The target is an AMP-binding enzyme from Micrococcales.

Target sequence: MIISGGENISSIELEKALYSHPEVQDVAVVGISHDKWGERPLAYVVQVPESTVDEDQLRQHCAEHVAKFKVPDRIEFVAELPRTATGKVRKHTLRADQS

Starting antibody Fv, numbered sequentially along each chain: VH: QVQLVQSGAEVKKPGSSVKVSCKASGGNFVNPSDSWVRQAPGQGLEWMGGIIPIIGYINYAQKFQGRVTITADESTSTAYMELSSLRSEDTAVYYCARLVISPDDLSTVYFVWGQGTLVTVSS VL: AIRMTQSPSSVSASVGDRVTITCRASQGINKYLAWYQQKPGRAPKLLISTASTLQSGVPSRFSGGGSGRGFTLTISSLQLEDFATYYCQQYYIHPYTFGQGTKVEIK

Backbone model:
Amino acid sequence: MIISGGENISSIELEKALYSHPEVQDVAVVGISHDKWGERPLAYVVQVPESTVDEDQLRQHCAEHVAKFKVPDRIEFVAELPRTATGKVRKHTLRADQS
Amino acid sequence: QVQLVQSGAEVKKPGSSVKVSCKASGGNFVNPSDSWVRQAPGQGLEWMGGIIPIIGYINYAQKFQGRVTITADESTSTAYMELSSLRSEDTAVYYCARLVISPDDLSTVYFVWGQGTLVTVSS
Amino acid sequence: AIRMTQSPSSVSASVGDRVTITCRASQGINKYLAWYQQKPGRAPKLLISTASTLQSGVPSRFSGGGSGRGFTLTISSLQLEDFATYYCQQYYIHPYTFGQGTKVEIK
């Protein structure tokens, strides 16, 4: 759950919208801090092999499926998303002070 | 303006380890990713690895796999790179480079570099 | 990871010459390419982002072009302050990777 300007934004809803794009292999949506709205959604996408889909194309795709204020402010591409055995994206496992 | 400030120069003996820090200061920002890059005297930029802490993403260049550890502390806006089993060929300037997202316009990104940390490995 | 290859490795040129540096990606990166200038003892300085967008404070003699896999940096009239090493970097997909560099030397 991402809280933006007092509104709730479902990361699962955004992930489903992005997954529906044929060039998206995997996706994770996170909330990141924003000075004005508290949090905004950011997406990390794994593309299908040899895809050249870009951020603007995916943001436009997302806008066709969700309300405009829910569309992620940024989409970044990664080669893989590290996941737990249950399929959840592994977060916060790389903190320096936890060693 | 966001600045990346790295820890100071170090002189190390072969076989030891070095840990270089990279702290963001001078502004409010969100940090989705860091890269560590080194440059040996007279050589080009050599990518060592990168981290995106919020999703647990880490990737090390094959050359450094097993010797490099990259970590981050989001609460202090600090990233760390530790290189073990040092040898003379590891003498280089080590840079952190960060994609920094502006907290007032998240579509705006900046590529920011630390000042570099000279690590000298000599017997 | 996407491999970035620059050519030439070095170039010797005179003040006033036109210098062109090429950067090729091992796969398509759209227009997500940056160019940096680095002088000895200093961190790299961003010149151009998004293949062709000139950064604030960068002289207009610098220009960039290309998309997909092939990119160029052009210095239209080389000045004394321009001899340096130039790097390309893709930022299309993590991990973001760099070319090996091109050293521009003044004769």

All structures and binding outcomes here are a computer model's predictions about the interface, not measurements.

Round 1 makes the heavy-chain edit P103Q in CDR-H3, where the proline rests against target Asp35 and shares a backbone hydrogen bond with it. Predicted binding is essentially unchanged, and the starting design remains the running best. The glutamine still touches Asp35 and makes a backbone hydrogen bond to target His34, so one bond may simply replace another.

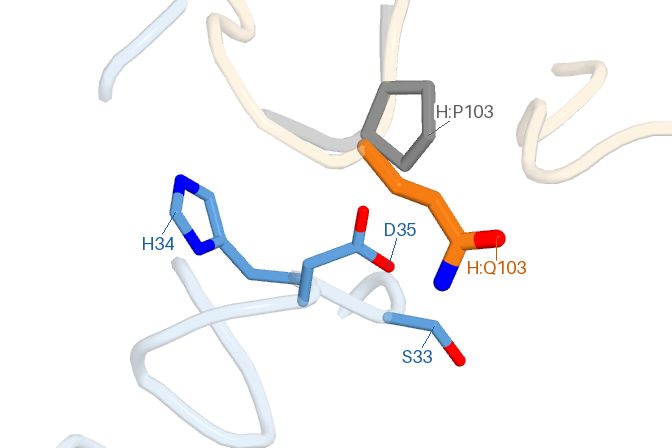
Heavy-chain P103Q, with the old side chain in gray, the new one in orange, and target Ser33, His34 and Asp35 in blue. These views use one predicted model apiece and draw its polar contacts as dashes; the description keeps to bonds found in a majority of the models.

In round 2, heavy-chain G56I replaces a CDR-H2 glycine whose backbone bonds to that of target Arg90. The edit is predicted to leave binding about the same and is not kept. The isoleucine leans on Arg90 and the pose shifts, with new contacts to target Ser33 perhaps offsetting lost light-chain hydrogen bonds to target Gln47 and Asp54.

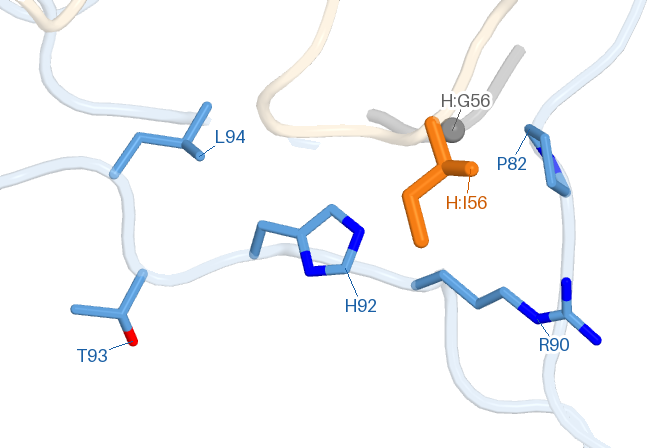
Heavy-chain G56I beside target Pro82, Arg90 and Leu94.

Round 3 combines heavy-chain I55T and L106I with light-chain Y32A. Ile55 sits against target Tyr44, Leu81 and Val89, Leu106 against target His34, Arg40 and Asp73, and Tyr32 against target Asp54. Together the edits are predicted to diminish binding greatly, and the antibody can no longer be placed reliably. A small polar threonine plausibly suits the hydrophobic patch poorly, though any of the three edits could be responsible.

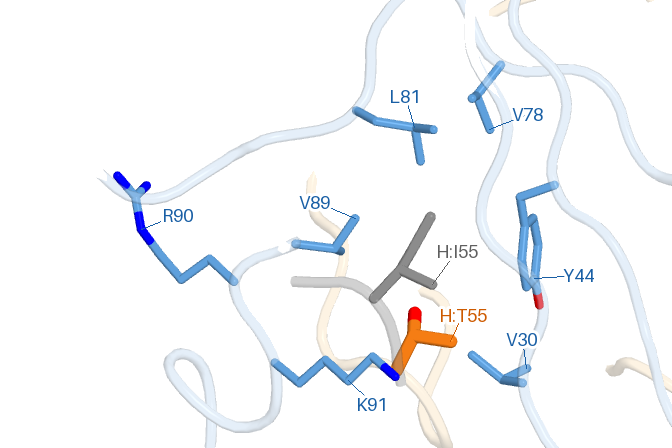
Heavy-chain I55T, laid onto the earlier pose, with target Tyr44, Leu81 and Val89.

Heavy-chain Y57R, in round 4, changes a CDR-H2 tyrosine that lies against target Val78 and Glu80. This single edit is predicted to diminish binding sharply, leaving no dependable pose. Despite the nearby glutamate, the site seems to prefer a broad ring to a flexible, positively charged side chain.

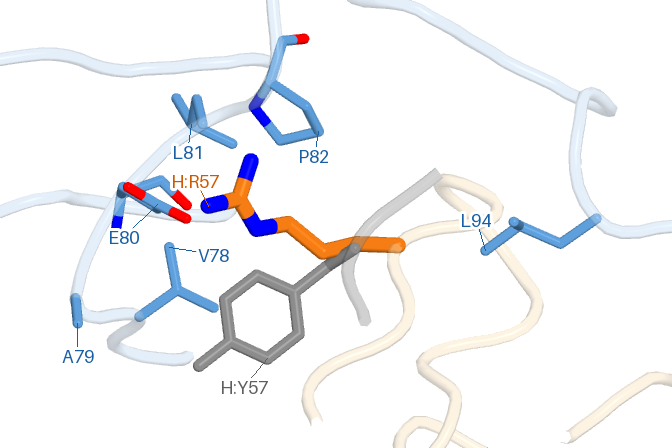
Heavy-chain Y57R, laid onto the earlier pose, with target Val78, Glu80 and Pro82.

Round 5 joins heavy-chain I55L and D105I to light-chain Y92M. Ile55 occupies the patch around target Tyr44, while Asp105 has no steady partner. Tyr92 touches target Gln47, Thr52 and Phe77 and hydrogen-bonds to Gln47 and the backbone of target Val53. Predicted binding is much diminished, and the pose becomes uncertain. Methionine lacks the tyrosine's ring and hydroxyl, a likely cost that cannot be separated from the other edits.

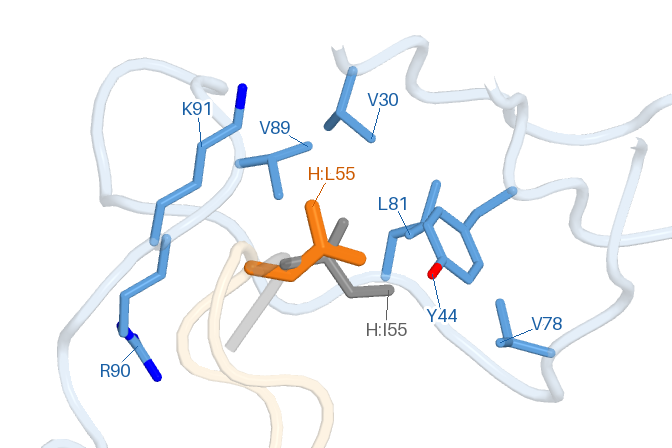
Heavy-chain I55L, overlaid on the earlier pose, near target Tyr44, Leu81 and Val89.

Round 6 introduces heavy-chain I54W, P103Y and L106K. Ile54 contacts target Val30 and Tyr44, Pro103 meets target Asp35, and Leu106 lies among target His34, Arg40 and Asp73. The set is predicted to diminish binding severely, with no trustworthy placement. The larger rings may crowd their sites, and the lysine may be repelled by Arg40.

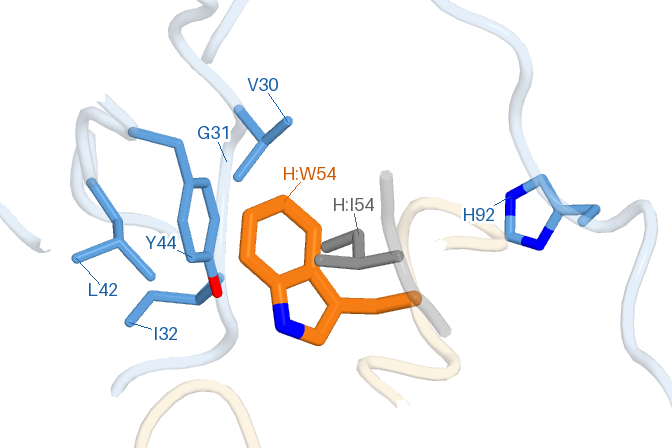
Heavy-chain I54W, overlaid on the earlier pose, near target Val30, Leu42 and Tyr44.

In round 7, heavy-chain V100L alters a CDR-H3 residue with no steady target contact. The edit is predicted to boost binding, and this design becomes the running best. The leucine finds no steady partner either, while heavy-chain Gly56 and Val109 lose their contacts with target Arg90 and Arg74, respectively. The contacts do not explain the gain.

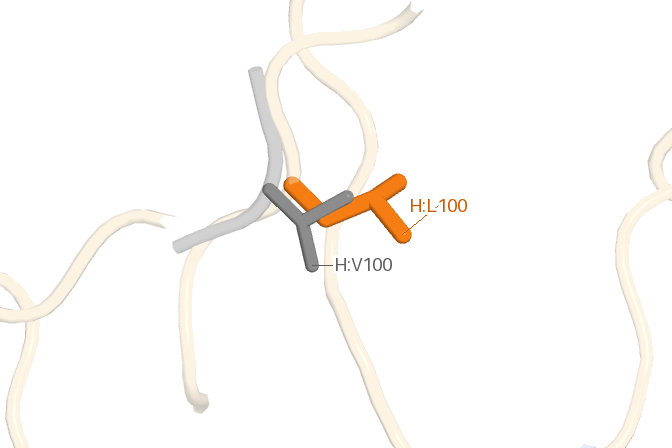
Heavy-chain V100L, with no target residue close enough to be drawn.

Round 8 tests heavy-chain Y57L. In the running best, the tyrosine spans target Val78, Glu80 and Pro82. Predicted binding is probably diminished, and the edit is set aside. Leucine keeps Val78 and Pro82 but misses Glu80, suggesting that it covers only part of the surface available to the ring.

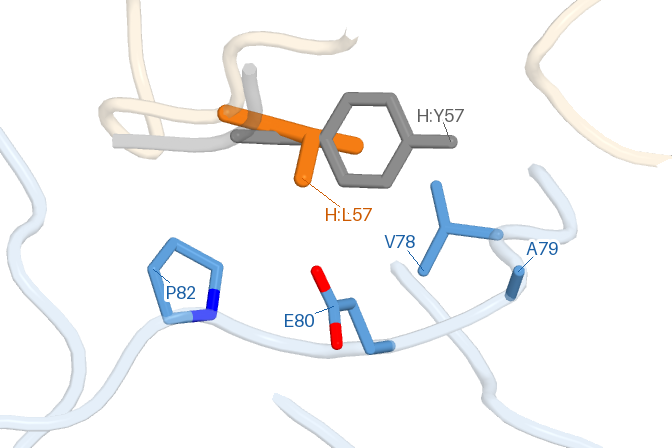
Heavy-chain Y57L beside target Val78, Glu80 and Pro82.

Round 9 brings together heavy-chain N31Y and L106K and light-chain Y92T. Asn31 only grazes target Leu94, Leu106 now contacts target Ile32, His34 and Asp73, and Tyr92 lies against target Phe77 while hydrogen-bonding to target Gln47, Thr52 and Val53. These edits are predicted to diminish binding greatly, and no reliable pose emerges. Threonine is probably too short to stand in for the tyrosine, and lysine brings charge to a site held by a nonpolar residue, but neither is tested alone.

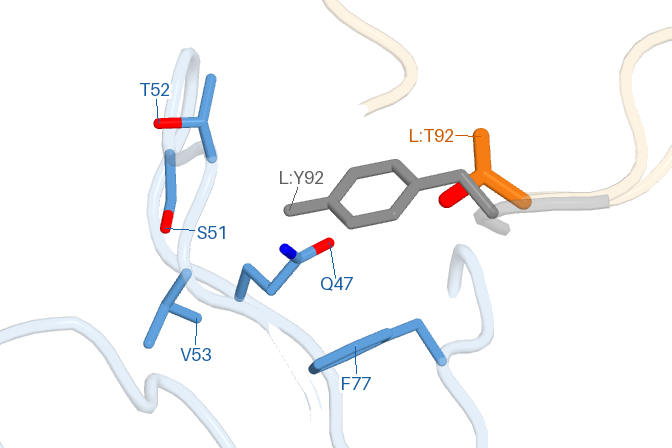
Light-chain Y92T, laid onto the earlier pose, with target Gln47, Thr52, Val53 and Phe77.

Round 10 makes heavy-chain G26Q and I52F with light-chain H94L. Gly26 brushes target Ser99, and Ile52 contacts target Tyr44. His94 hydrogen-bonds to target Glu76, touches target Val78 and pairs its backbone with target Phe77 and Ala79. Predicted binding diminishes steeply, and the model settles on no clear arrangement. Crowding at Tyr44 or disturbance of the pairing along the target strand could contribute.

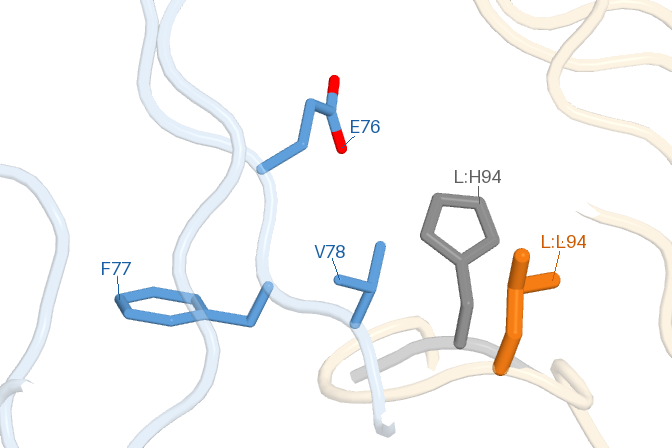
Light-chain H94L beside target Glu76, Phe77 and Val78.

In round 11, heavy-chain F29Y and L106P accompany light-chain I93L. Phe29 shares a backbone hydrogen bond with target Asp97, Leu106 contacts target Ile32, His34 and Asp73, and Ile93 covers target Phe77 and Val78. The combination is predicted to diminish binding by a wide margin. Tyr29 merely skims target Ser33, Leu93 keeps both partners, and Pro106 retains only Asp73. Heavy-chain Pro103 also loses target Asp35, suggesting that the new proline reshapes CDR-H3.

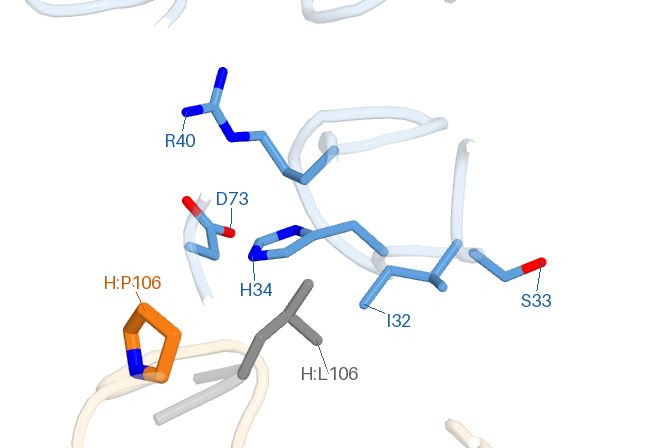
Heavy-chain L106P with target Ile32, His34, Arg40 and Asp73.

Round 12 couples light-chain I93L with heavy-chain P53L and L99K. Ile93 covers target Phe77 and Val78, whereas Pro53 only brushes target His92, and Leu99 target Arg74 and Glu76. This variant is predicted to diminish binding. Leu53 reaches target Leu94 and Lys99 forms a salt bridge with Glu76, but Leu93 loses Val78, and light-chain His94 loses its contacts from Glu76 through Val78. Loosening CDR-L3 from this strand may outweigh the gains.

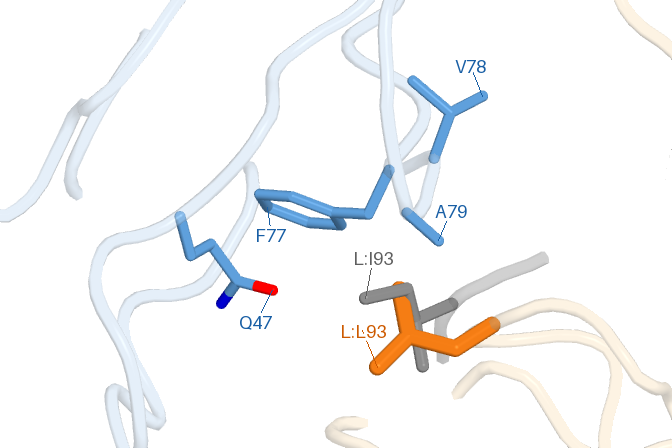
Light-chain I93L with target Gln47, Phe77 and Val78.

Heavy-chain L99G, in round 13, removes the side chain that lightly touches target Arg74 and Glu76. Binding is predicted to diminish greatly, and the complex has no dependable pose. Such marginal contacts hardly account for the loss. More likely, glycine leaves the base of CDR-H3 too flexible or poorly supported.

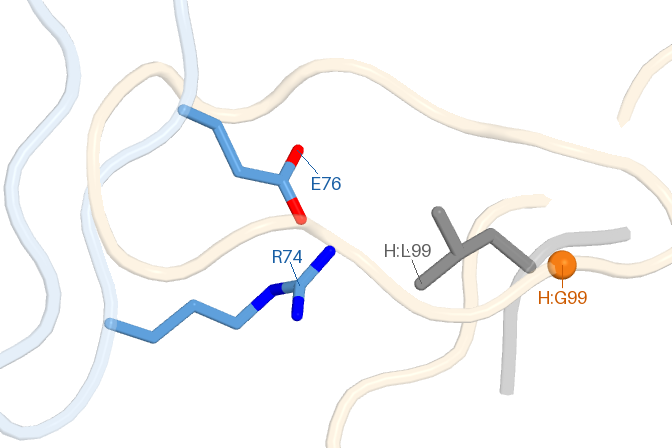
Heavy-chain L99G, overlaid on the earlier pose, near target Arg74 and Glu76.

Round 14 makes heavy-chain Y57I at the tyrosine covering target Val78, Glu80 and Pro82. The edit is predicted to diminish binding. Like leucine, isoleucine holds Val78 and Pro82 but gives up Glu80. The reduced coverage apparently matters more than a new contact between heavy-chain Pro53 and target Leu94, or relief of the like-charge pairing of heavy-chain Asp104 with target Asp35.

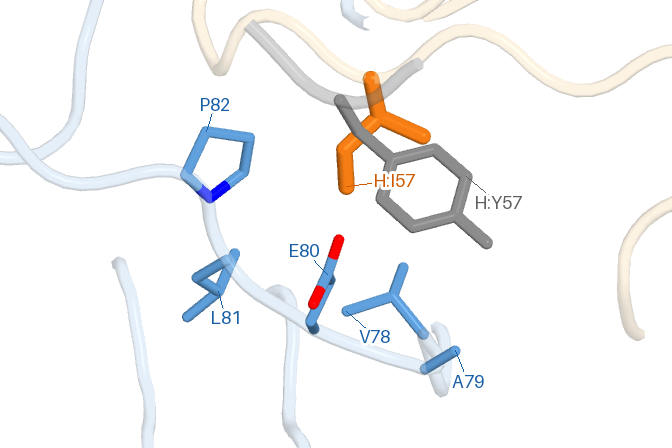
Heavy-chain Y57I beside target Val78, Glu80 and Pro82.

In round 15, heavy-chain Y57K replaces the same ring over target Val78, Glu80 and Pro82. Lysine is predicted to diminish binding drastically, and no convincing pose remains. Both positively charged replacements thus fare worse than the aliphatic ones, which implies that this position depends on packing more than on charge pairing with Glu80.

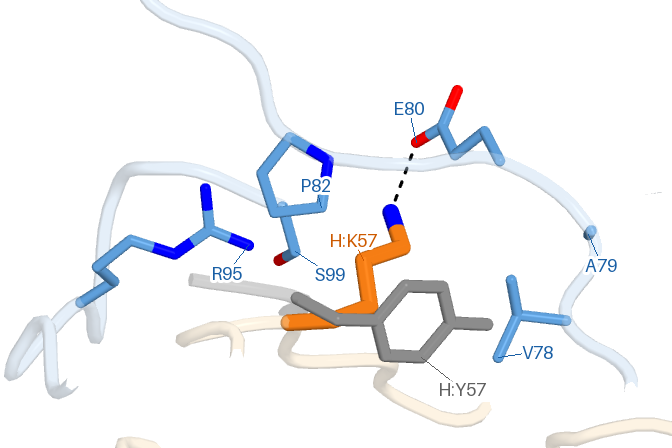
Heavy-chain Y57K with target Val78, Glu80, Pro82 and Arg95.

Round 16 tests light-chain I93P, where the isoleucine lies across target Phe77 and Val78. Predicted binding is greatly diminished. Proline only grazes Phe77, and the neighboring light-chain His94 loses its contacts with target Glu76, Phe77 and Val78. The proline probably both removes hydrophobic surface and bends CDR-L3 away from the strand.

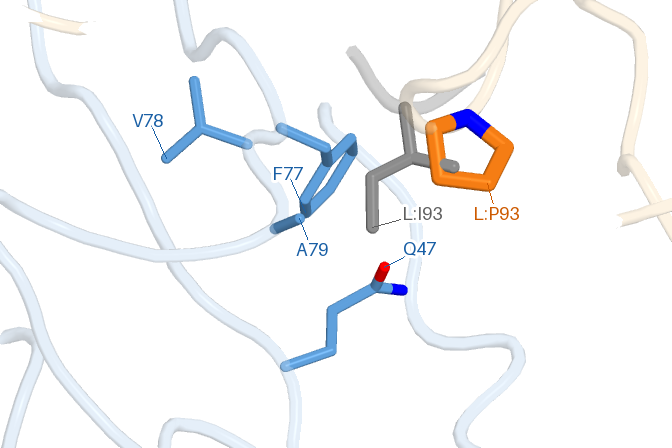
Light-chain I93P beside target Phe77, Val78 and Ala79.

Round 17 combines heavy-chain L99K and S107R with light-chain N30Q. Leu99 brushes target Arg74 and Glu76, Ser107 just reaches Arg74, and Asn30 hydrogen-bonds to target Asp54. The set is predicted to boost binding, and all three edits enter the running best. Lys99 forms a salt bridge with Glu76 despite lying near the positive Arg74, and Arg107 makes a backbone hydrogen bond to Arg74. Gln30 rests on Asp54 and bonds to the backbone of target Val53.

Elsewhere, light-chain Tyr32 gains contact with target Phe77, while light-chain Tyr92 loses its bond to Val53 and light-chain His94 its bonds to Glu76 and Phe77. The new polar contacts may more than repay these losses, but no single edit can take the credit, particularly since the same salt bridge does not rescue round 12.

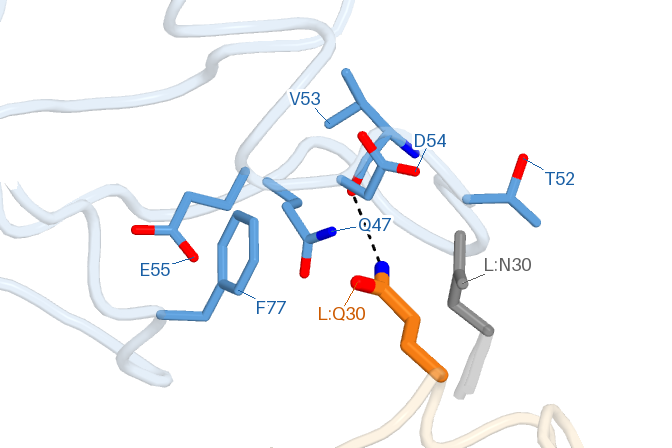
Light-chain N30Q with target Val53, Asp54 and Glu55.

Round 18 makes heavy-chain K99N and I101W with light-chain Q30R. Lys99 pairs with target Glu76, Ile101 leans on target Arg74, and Gln30 engages target Val53 and Asp54. The edits are predicted to diminish binding sharply and are discarded. Trp101 contacts Arg74 and Glu76, and Arg30 forms a salt bridge with Asp54, but Asn99 has no steady partner. The pose shifts, parting heavy-chain Ile55, Tyr57 and Pro103 from target Val89, Pro82 and the Asp35 backbone, respectively. The local gains seem to come at the expense of the overall fit.

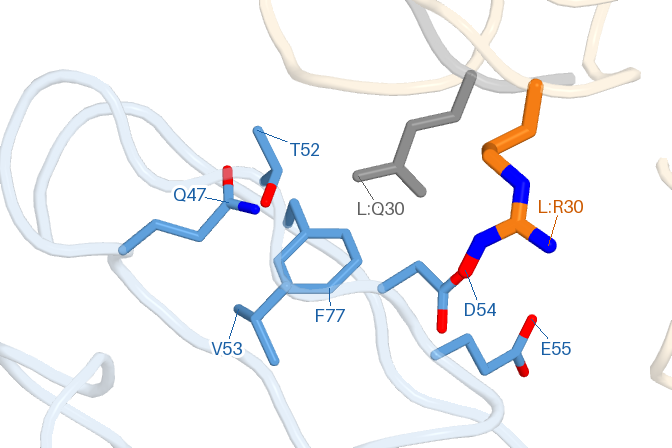
Light-chain Q30R with target Val53, Asp54 and Glu55.

The best design overall is that of round 17, carrying heavy-chain L99K, V100L and S107R and light-chain N30Q. Together these edits are predicted to boost binding greatly over the start, and the modelled interface is moderately confident.

Final sequence: VH: QVQLVQSGAEVKKPGSSVKVSCKASGGNFVNPSDSWVRQAPGQGLEWMGGIIPIIGYINYAQKFQGRVTITADESTSTAYMELSSLRSEDTAVYYCARKLISPDDLRTVYFVWGQGTLVTVSS VL: AIRMTQSPSSVSASVGDRVTITCRASQGIQKYLAWYQQKPGRAPKLLISTASTLQSGVPSRFSGGGSGRGFTLTISSLQLEDFATYYCQQYYIHPYTFGQGTKVEIK

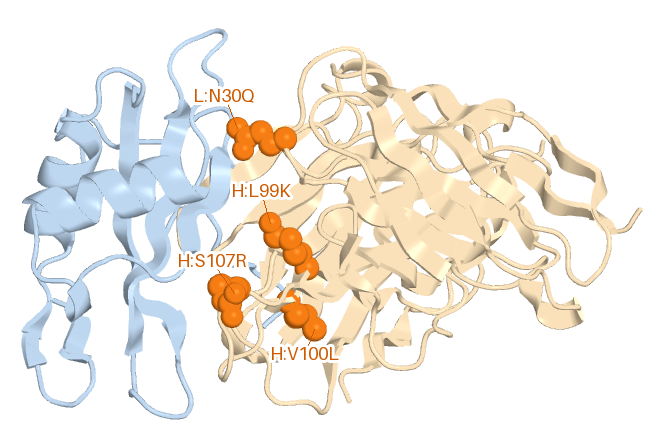
The whole final complex, with the target in pale blue, the binder in pale orange and side chains that differ from the start as orange spheres.

For this target, the predictions favor hydrophobic contacts from CDR-H2 and CDR-L3. Heavy-chain Ile52, Ile54 and Ile55 surround target Tyr44, although they are changed only alongside other edits. The evidence is more direct for heavy-chain Tyr57, whose ring over target Glu80 and Pro82 appears preferable to every replacement tried, and for light-chain Ile93 on target Phe77 and Val78. The best design also retains light-chain Tyr92, bonded to target Gln47, and heavy-chain Leu106 near target Ile32 and His34.

Around this core, the predictions favor leucine at heavy-chain position 100 and, as a group, three long polar residues: heavy-chain Lys99 facing target Glu76, heavy-chain Arg107 beside target Arg74, and light-chain Gln30 reaching target Val53. They disfavor positive charge at heavy-chain position 57, glycine at heavy-chain position 99 and proline at light-chain position 93. Less certainly, they disfavor lysine or proline at heavy-chain position 106 and bulky rings in place of the interface isoleucines. An added salt bridge is not expected to be enough when the surrounding packing is lost.